# Shaping a minibinder for a DUF4279 protein

Our target is a DUF4279 domain-containing protein from Pseudomonadota.

Target sequence: MAHLSKSAATLRVMGDNLVPDEINSLLGCLPSTSYVKGEVIRGKKSGRDFTMRTGMWRLEATSCEPENLDSQVAEILSQLTQDLNVWTNLKDRFDIDLFCGFYMEVTNEGVEISSATLKLLGERGIALGLDIYGPVKENTSAAKPWKRSVSE

Starting minibinder: ERHLVVIEVEEEDDGSLYLDIEISVYSDDDDDDDDDDEPVDTVTVSALMTPEGPERTLTASLGDYEFTVRMVLRGGYLSINLNLRRRPQ

Here is the predicted structure of the unmutated complex.
């Protein structure tokens, strides 16, 4: 189950001084989720309150199976400004990445992304982040904090 | 055992990709921090990937793991193969 292969891709703009409404205006898009530094948010899995260490603006792409980062980047960027001056301003003020989660079912997996897509990311100062979770025992299918899709 | 590979890309005029790559390993103890965990170890490398050029392999020992990233730029695509092995020694 957990496994293979669902890829998620999320654009993130991050910084201590991030104001979500400013990002909305600059990028021309409402986020999937956003918060400011210091905001207290209840964790859905744990039920605990977390104080956010930095500001965040997230826009999620539709999941792809099999993974298709090119289409996910195209989906995200098509909703956002194409004015590279805006992106230059943002990258000077915030950390920007495309955060892609992978659950490795085996110890050796691959992903592809086109040069054209990488150029679009680079021109905008968007780093490509591959967040990799190794093979996990599926012991308690409930309640793992990030709830991997496991089961026997 | 969570690994984060961050790749910043700059395209050169000839289609080559200059990659700045940071690989971090995180403890899988996420039972108390509500913030981002601090990495246990981090390594950074740079690579120039030329179109139709040779495969590049980056290997790092991070914590109890050996992490290998194989990359090749071919046909207009960057292919990234990730291998994670528990402690090489």
């Amino acid at each position: 189950m957990a496994h293979l292969s669902k890829s998620a891709a999320t654009l993130r703009v991050m910084g201590d001084n991030l104001v979500p409404d400013e990002i909305n205006s600059l990028l021309g898009c409402l986020p999937s989720t956003s918060y400011v530094k210091g905001e207290v948010i209840r964790g859905k899995k744990s039920g605990r309150d977390f104080t956010m260490r930095t500001g965040m603006w997230r826009l999620e792409a539709t999941s792809c199976e099999p993974e298709n980062l090119d289409s996910q980047v195209a989906e995200i960027l098509s909703q956002l400004t194409q004015d590279l001056n805006v992106w230059t301003n943002l990258k000077d003020r915030f950390d920007i990445d495309l955060f892609c989660g992978f659950y490795m079912e085996v110890t050796n997996e691959g992903v592809e992304i086109s040069s054209a897509t990488l150029k679009l990311l680079g021109e905008r100062g968007i780093a490509l982040g591959l967040d990799i979770y190794g093979p996990v025992k599926e012991n308690t299918s409930a309640a793992k904090p990030w709830k991997r899709s496991v089961s026997e | 055992e969570r690994h984060l590979v961050v790749i910043e890309v700059e395209e050169e005029d000839d289609g080559s990709l200059y990659l700045d790559i940071e690989i971090s390993v995180y403890s899988d103890d996420d039972d108390d921090d509500d913030d981002d965990d601090e990495p246990v170890d981090t390594v950074t490398v740079s690579a120039l990937m030329t179109p139709e050029g040779p495969e590049r392999t980056l290997t790092a020992s991070l914590g109890d793991y050996e992490f290998t990233v194989r990359m090749v730029l071919r046909g207009g695509y960057l292919s990234i193969n990730l291998n994670l092995r528990r402690r090489p020694q």

Nobody has measured binding here; every structure and outcome is a computed prediction.

## The binder's first and sixth strands

We begin with two swaps, L78->I and N83->L, and the model suggests they leave affinity far lower. I78 keeps leucine's backbone hydrogen bond to target I113 and its contact with target L118. L83 trades a hydrogen bond to the target's T107 backbone for packing, and the binder shifts. We can't separate the two effects, and the start remains our baseline.

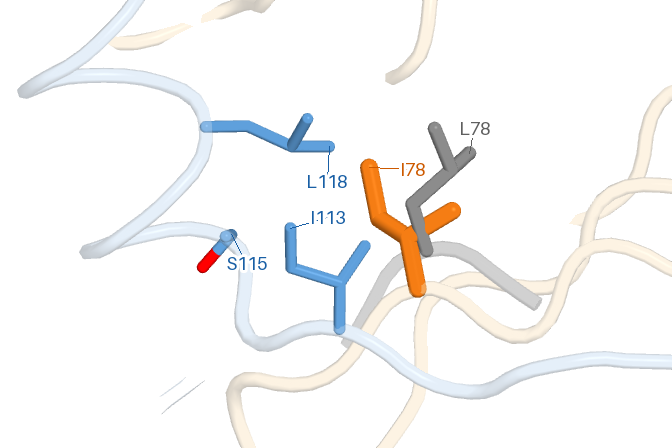
L78->I beside target I113, S115 and L118, with the old side chain gray, the new one orange and the target blue. The close-ups each come from a single predicted structure, whose polar contacts are dashed; the text goes by what most predictions agree on, which may be fewer bonds.

Round two brings V6->L and N83->D, giving predicted binding superior to the baseline's. Valine only grazes target A127, whereas the longer leucine rests against it. D83 gives up the hydrogen bond to target T107, so added packing seems the likelier explanation. We carry both swaps forward.

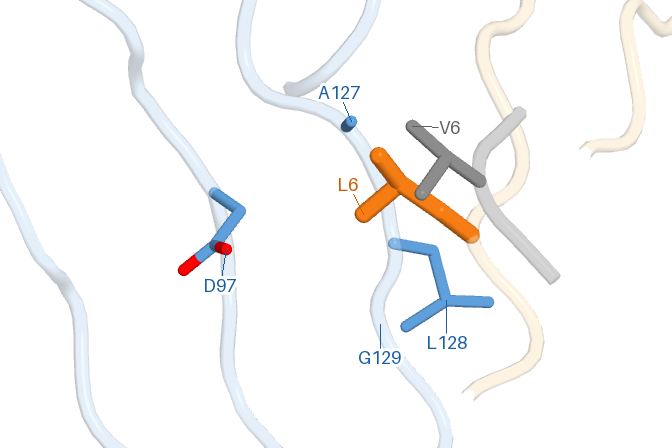
V6->L near target A127, L128 and G129.

Now take D35->G with N81->D: essentially no change in computed affinity. The binder's loop loses a hydrogen bond to target Y35, while D81 preserves the one to target N108 and also touches target M1. Perhaps these cancel. We keep neither.

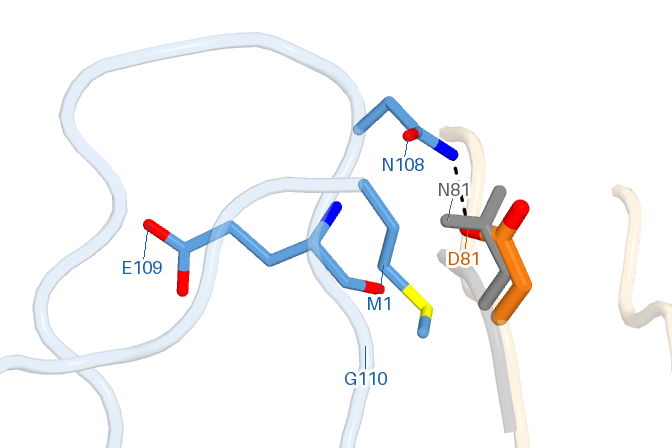
N81->D with target M1, N108, E109 and G110.

After L4->Y and V9->N, modelled binding is on par with the baseline's. Both keep their packing and add a hydrogen bond, Y4 to target D97 and N9 to the target's L118 backbone. Polar groups must shed water to make such bonds, which may offset the benefit. The baseline stands.

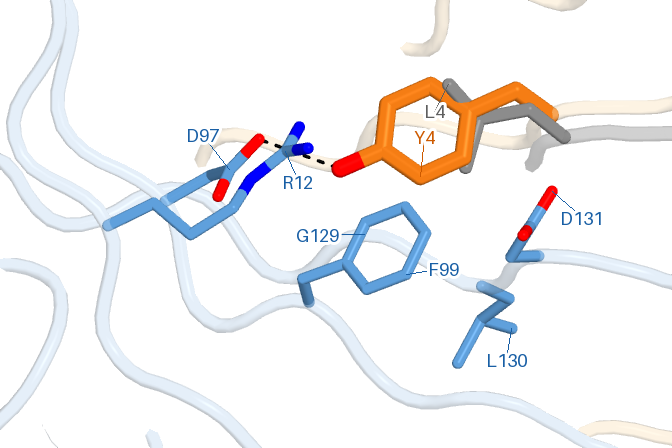
L4->Y among target D97, F99, G129 and D131.

## Around target L118 and D131

According to the prediction, I7->F with L78->Y makes the binder far worse at holding the target. In the baseline, I7 lies against target L128 and L78 against target L118. The rings may be too bulky there, but the variant can't be placed reliably, so we have no new contacts to inspect. We drop both.

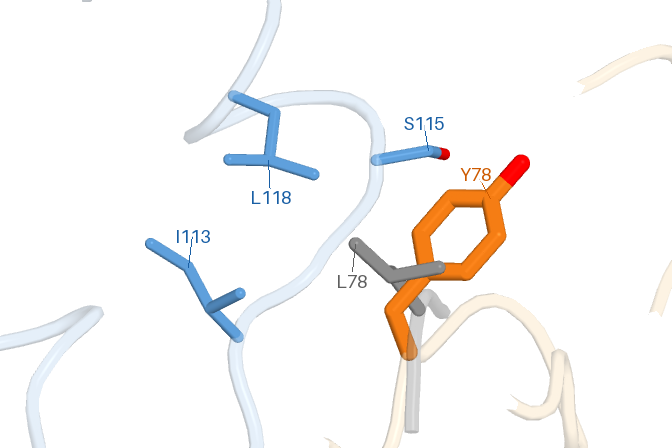
L78->Y near target I113, S115 and L118.

In round six, the model suggests that R2->P and L6->F leave affinity much lower. Proline removes arginine's salt bridge to target D131 and its packing against target Y133, and generally suits strands poorly. F6 meets target G129 instead of A127. Either change could be costly, and neither stays.

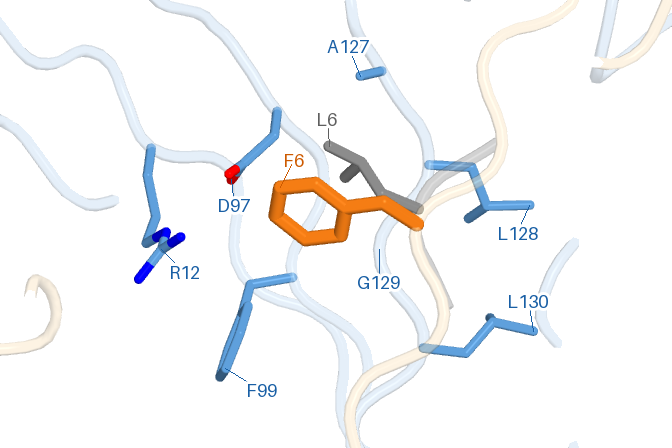
L6->F with target F99, A127 and G129.

Next come L4->H and L78->K, with expected binding far inferior to the baseline's. H4 retains its packing and adds a hydrogen bond to target D131. K78, however, loses its hold on target I113 and L118, and binder neighbours G76 and I80 lose their backbone pairing. A charge in this greasy spot plausibly loosens the strand. We discard the pair.

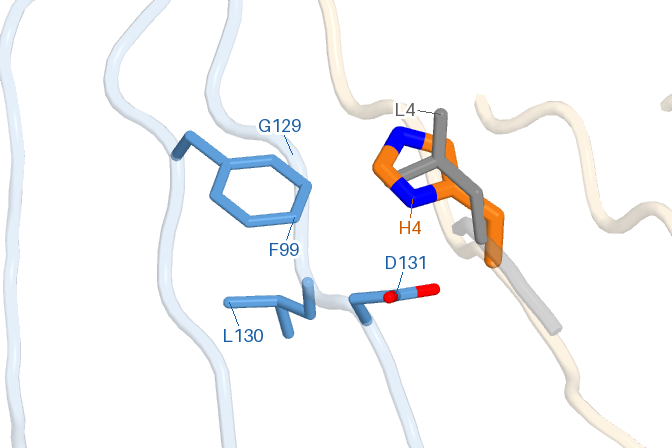
L4->H beside target F99, G129 and D131.

Round eight combines E66->K, L78->E and L84->F: a large loss in predicted affinity. In the baseline, E66 has no stable target partner, L78 touches target L118, and L84 touches target M104. The variant's placement is uncertain, so blaming another charge at 78 is only an inference. The baseline holds.

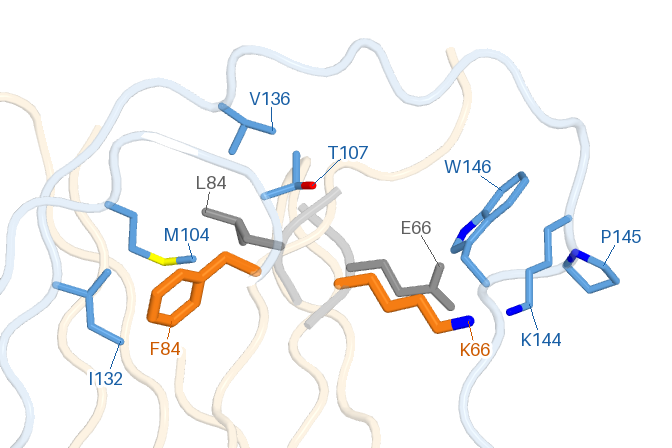
L84->F and E66->K overlaid on the earlier design's pose, with target M104, T107, I132 and W146.

With E66->D, L78->P and I80->M, computed binding is much worse than the baseline's. L78 and I80 normally pair their backbones with target I113 and V111, and proline lacks the amide hydrogen that such pairing uses. That could explain it, though again no trustworthy arrangement emerges. We drop all three.

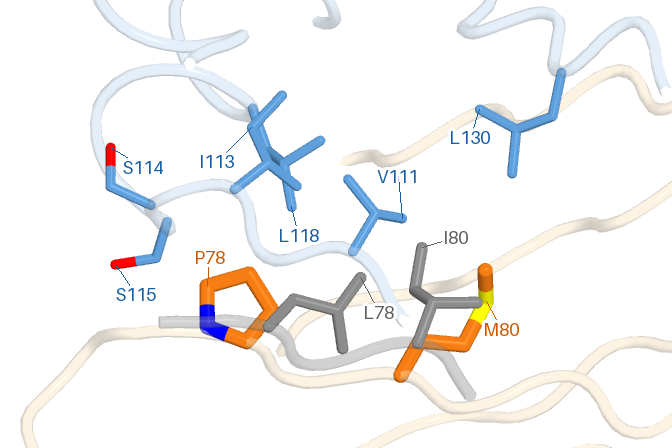
I80->M and L78->P overlaid on the earlier design's pose, with target V111, I113, L118 and L130.

In round ten, the prediction is that R2->H and L4->F make the binder better at holding the target. H2 gives up the salt bridge to target D131 but stays against Y133. F4 keeps leucine's contacts with target F99, G129 and D131 and adds L130, so its broad ring may cover this surface more fully. Both swaps join the baseline.

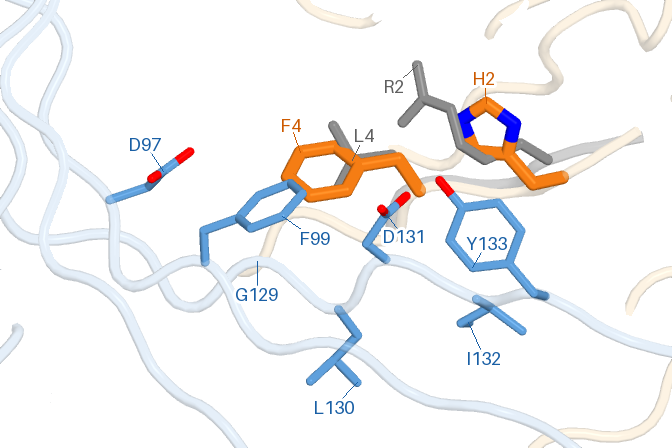
L4->F and R2->H with target F99, L130, D131 and Y133.

## Along the paired strands

The model suggests that D31->I with N81->Y leaves affinity far lower. I31, at a previously unengaged loop position, merely brushes target Y133. Y81 lies against target M1 and G110 but forfeits asparagine's hydrogen bonds to target N108 and E109, and binder L84 unpairs from target T107. A small polar residue seems to suit 81 better. Neither swap stays.

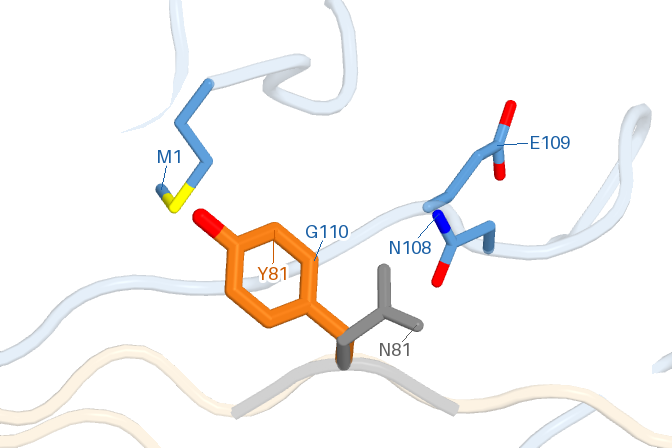
N81->Y near target M1, N108, E109 and G110.

Round twelve tries H2->F, V9->L and T44->Y, and predicted binding is greatly inferior to the baseline's. L9 adds target L121 to its L118 contact, while position 44 still makes no lasting contact. But F2 takes over H3's backbone bond to target I132, and F4 leaves target F99 and G129. The strand appears to slip, and we keep the baseline.

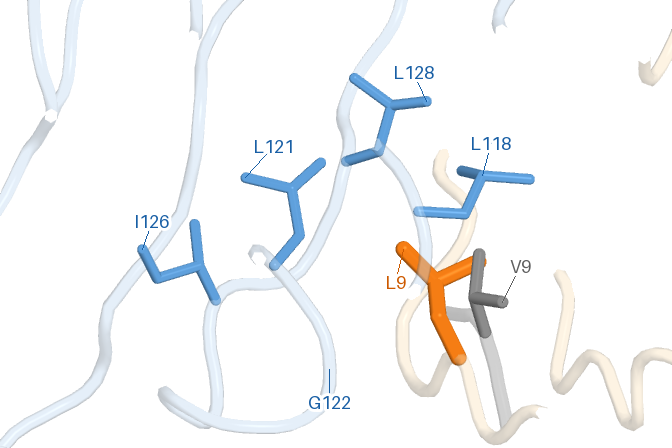
V9->L among target L118, L121, G122 and L128.

## Beside target S115 and K119

Now consider V5->W with E11->W: a steep loss in modelled affinity. W5 still pairs with target L130 and also reaches I132. W11 exchanges the salt bridge to target K119 for broader packing. Contacts alone don't explain a drop this large, though the binder does shift. We set both aside.

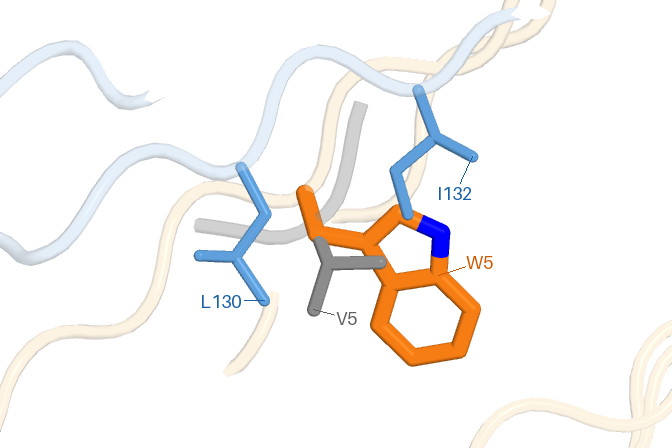
V5->W beside target L130 and I132.

After E11->M and P39->E, expected binding is about level with the baseline's. M11 loses that same salt bridge but lies against target S115 and K119, and position 39 has no stable partner before or after. The bridge therefore looks dispensable. Our baseline is unchanged.

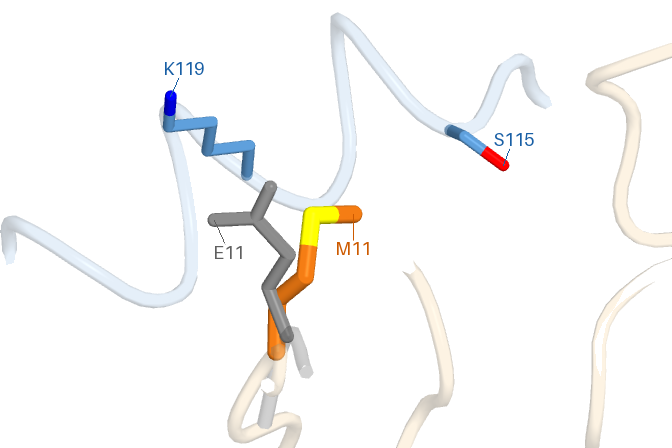
E11->M with target S115 and K119.

According to the prediction, E11->R, D30->A and L62->Q together make the binder better at holding the target. R11 hydrogen-bonds to target S115, despite bringing a positive charge near target K119. Positions 30 and 62 make no lasting target contact, but the binder resettles, adding hydrogen bonds from E1 to target G134 and from H2 to target D131. These gains may outweigh the repulsion and losses such as L84's contact with target M104. We keep all three.

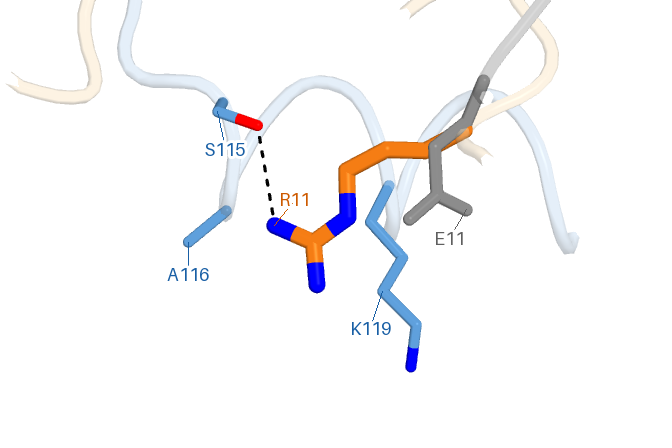
E11->R near target S115, A116 and K119.

## The whole interface

That gives us our best design, predicted to bind far better than the start. It carries R2->H, L4->F, V6->L, E11->R, D30->A, L62->Q and N83->D.

Final sequence: EHHFVLIEVEREDDGSLYLDIEISVYSDDADDDDDDDEPVDTVTVSALMTPEGPERTLTASQGDYEFTVRMVLRGGYLSINLDLRRRPQ

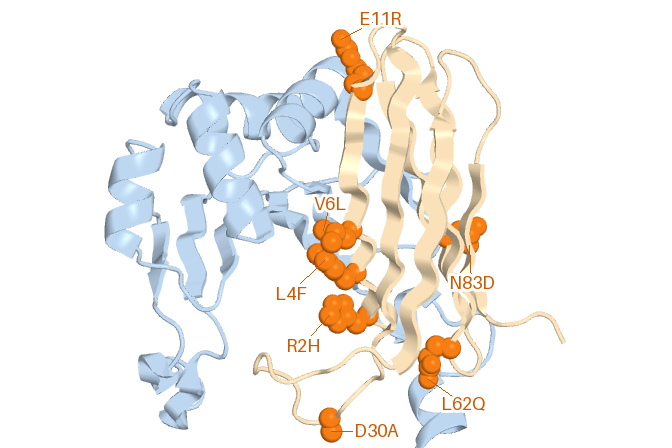
The final complex, with the target pale blue, the binder pale orange and side chains that differ from the start as orange spheres.

So what does this target want? Every swap comes with others, so individual preferences remain inferences. Above all, the predictions favor backbone pairing along two strands: binder 3, 5 and 7 with target I132, L130 and L128, and the even binder positions from 76 to 84 with the target stretch from S115 back to T107.

On the binder, they favor phenylalanine at 4, leucine at 6 and 78, and modest aliphatic side chains at 5, 7, 9 and 80. Around that packing, they favor histidine at 2, small polar residues at 81 and 83, and arginine at 11 reaching target S115.

They disfavor variants with proline in either strand, bulky rings at 5, 6, 7 or 81, or any tested replacement of L78. Extra contacts appear to be worth little when the strand pairing suffers.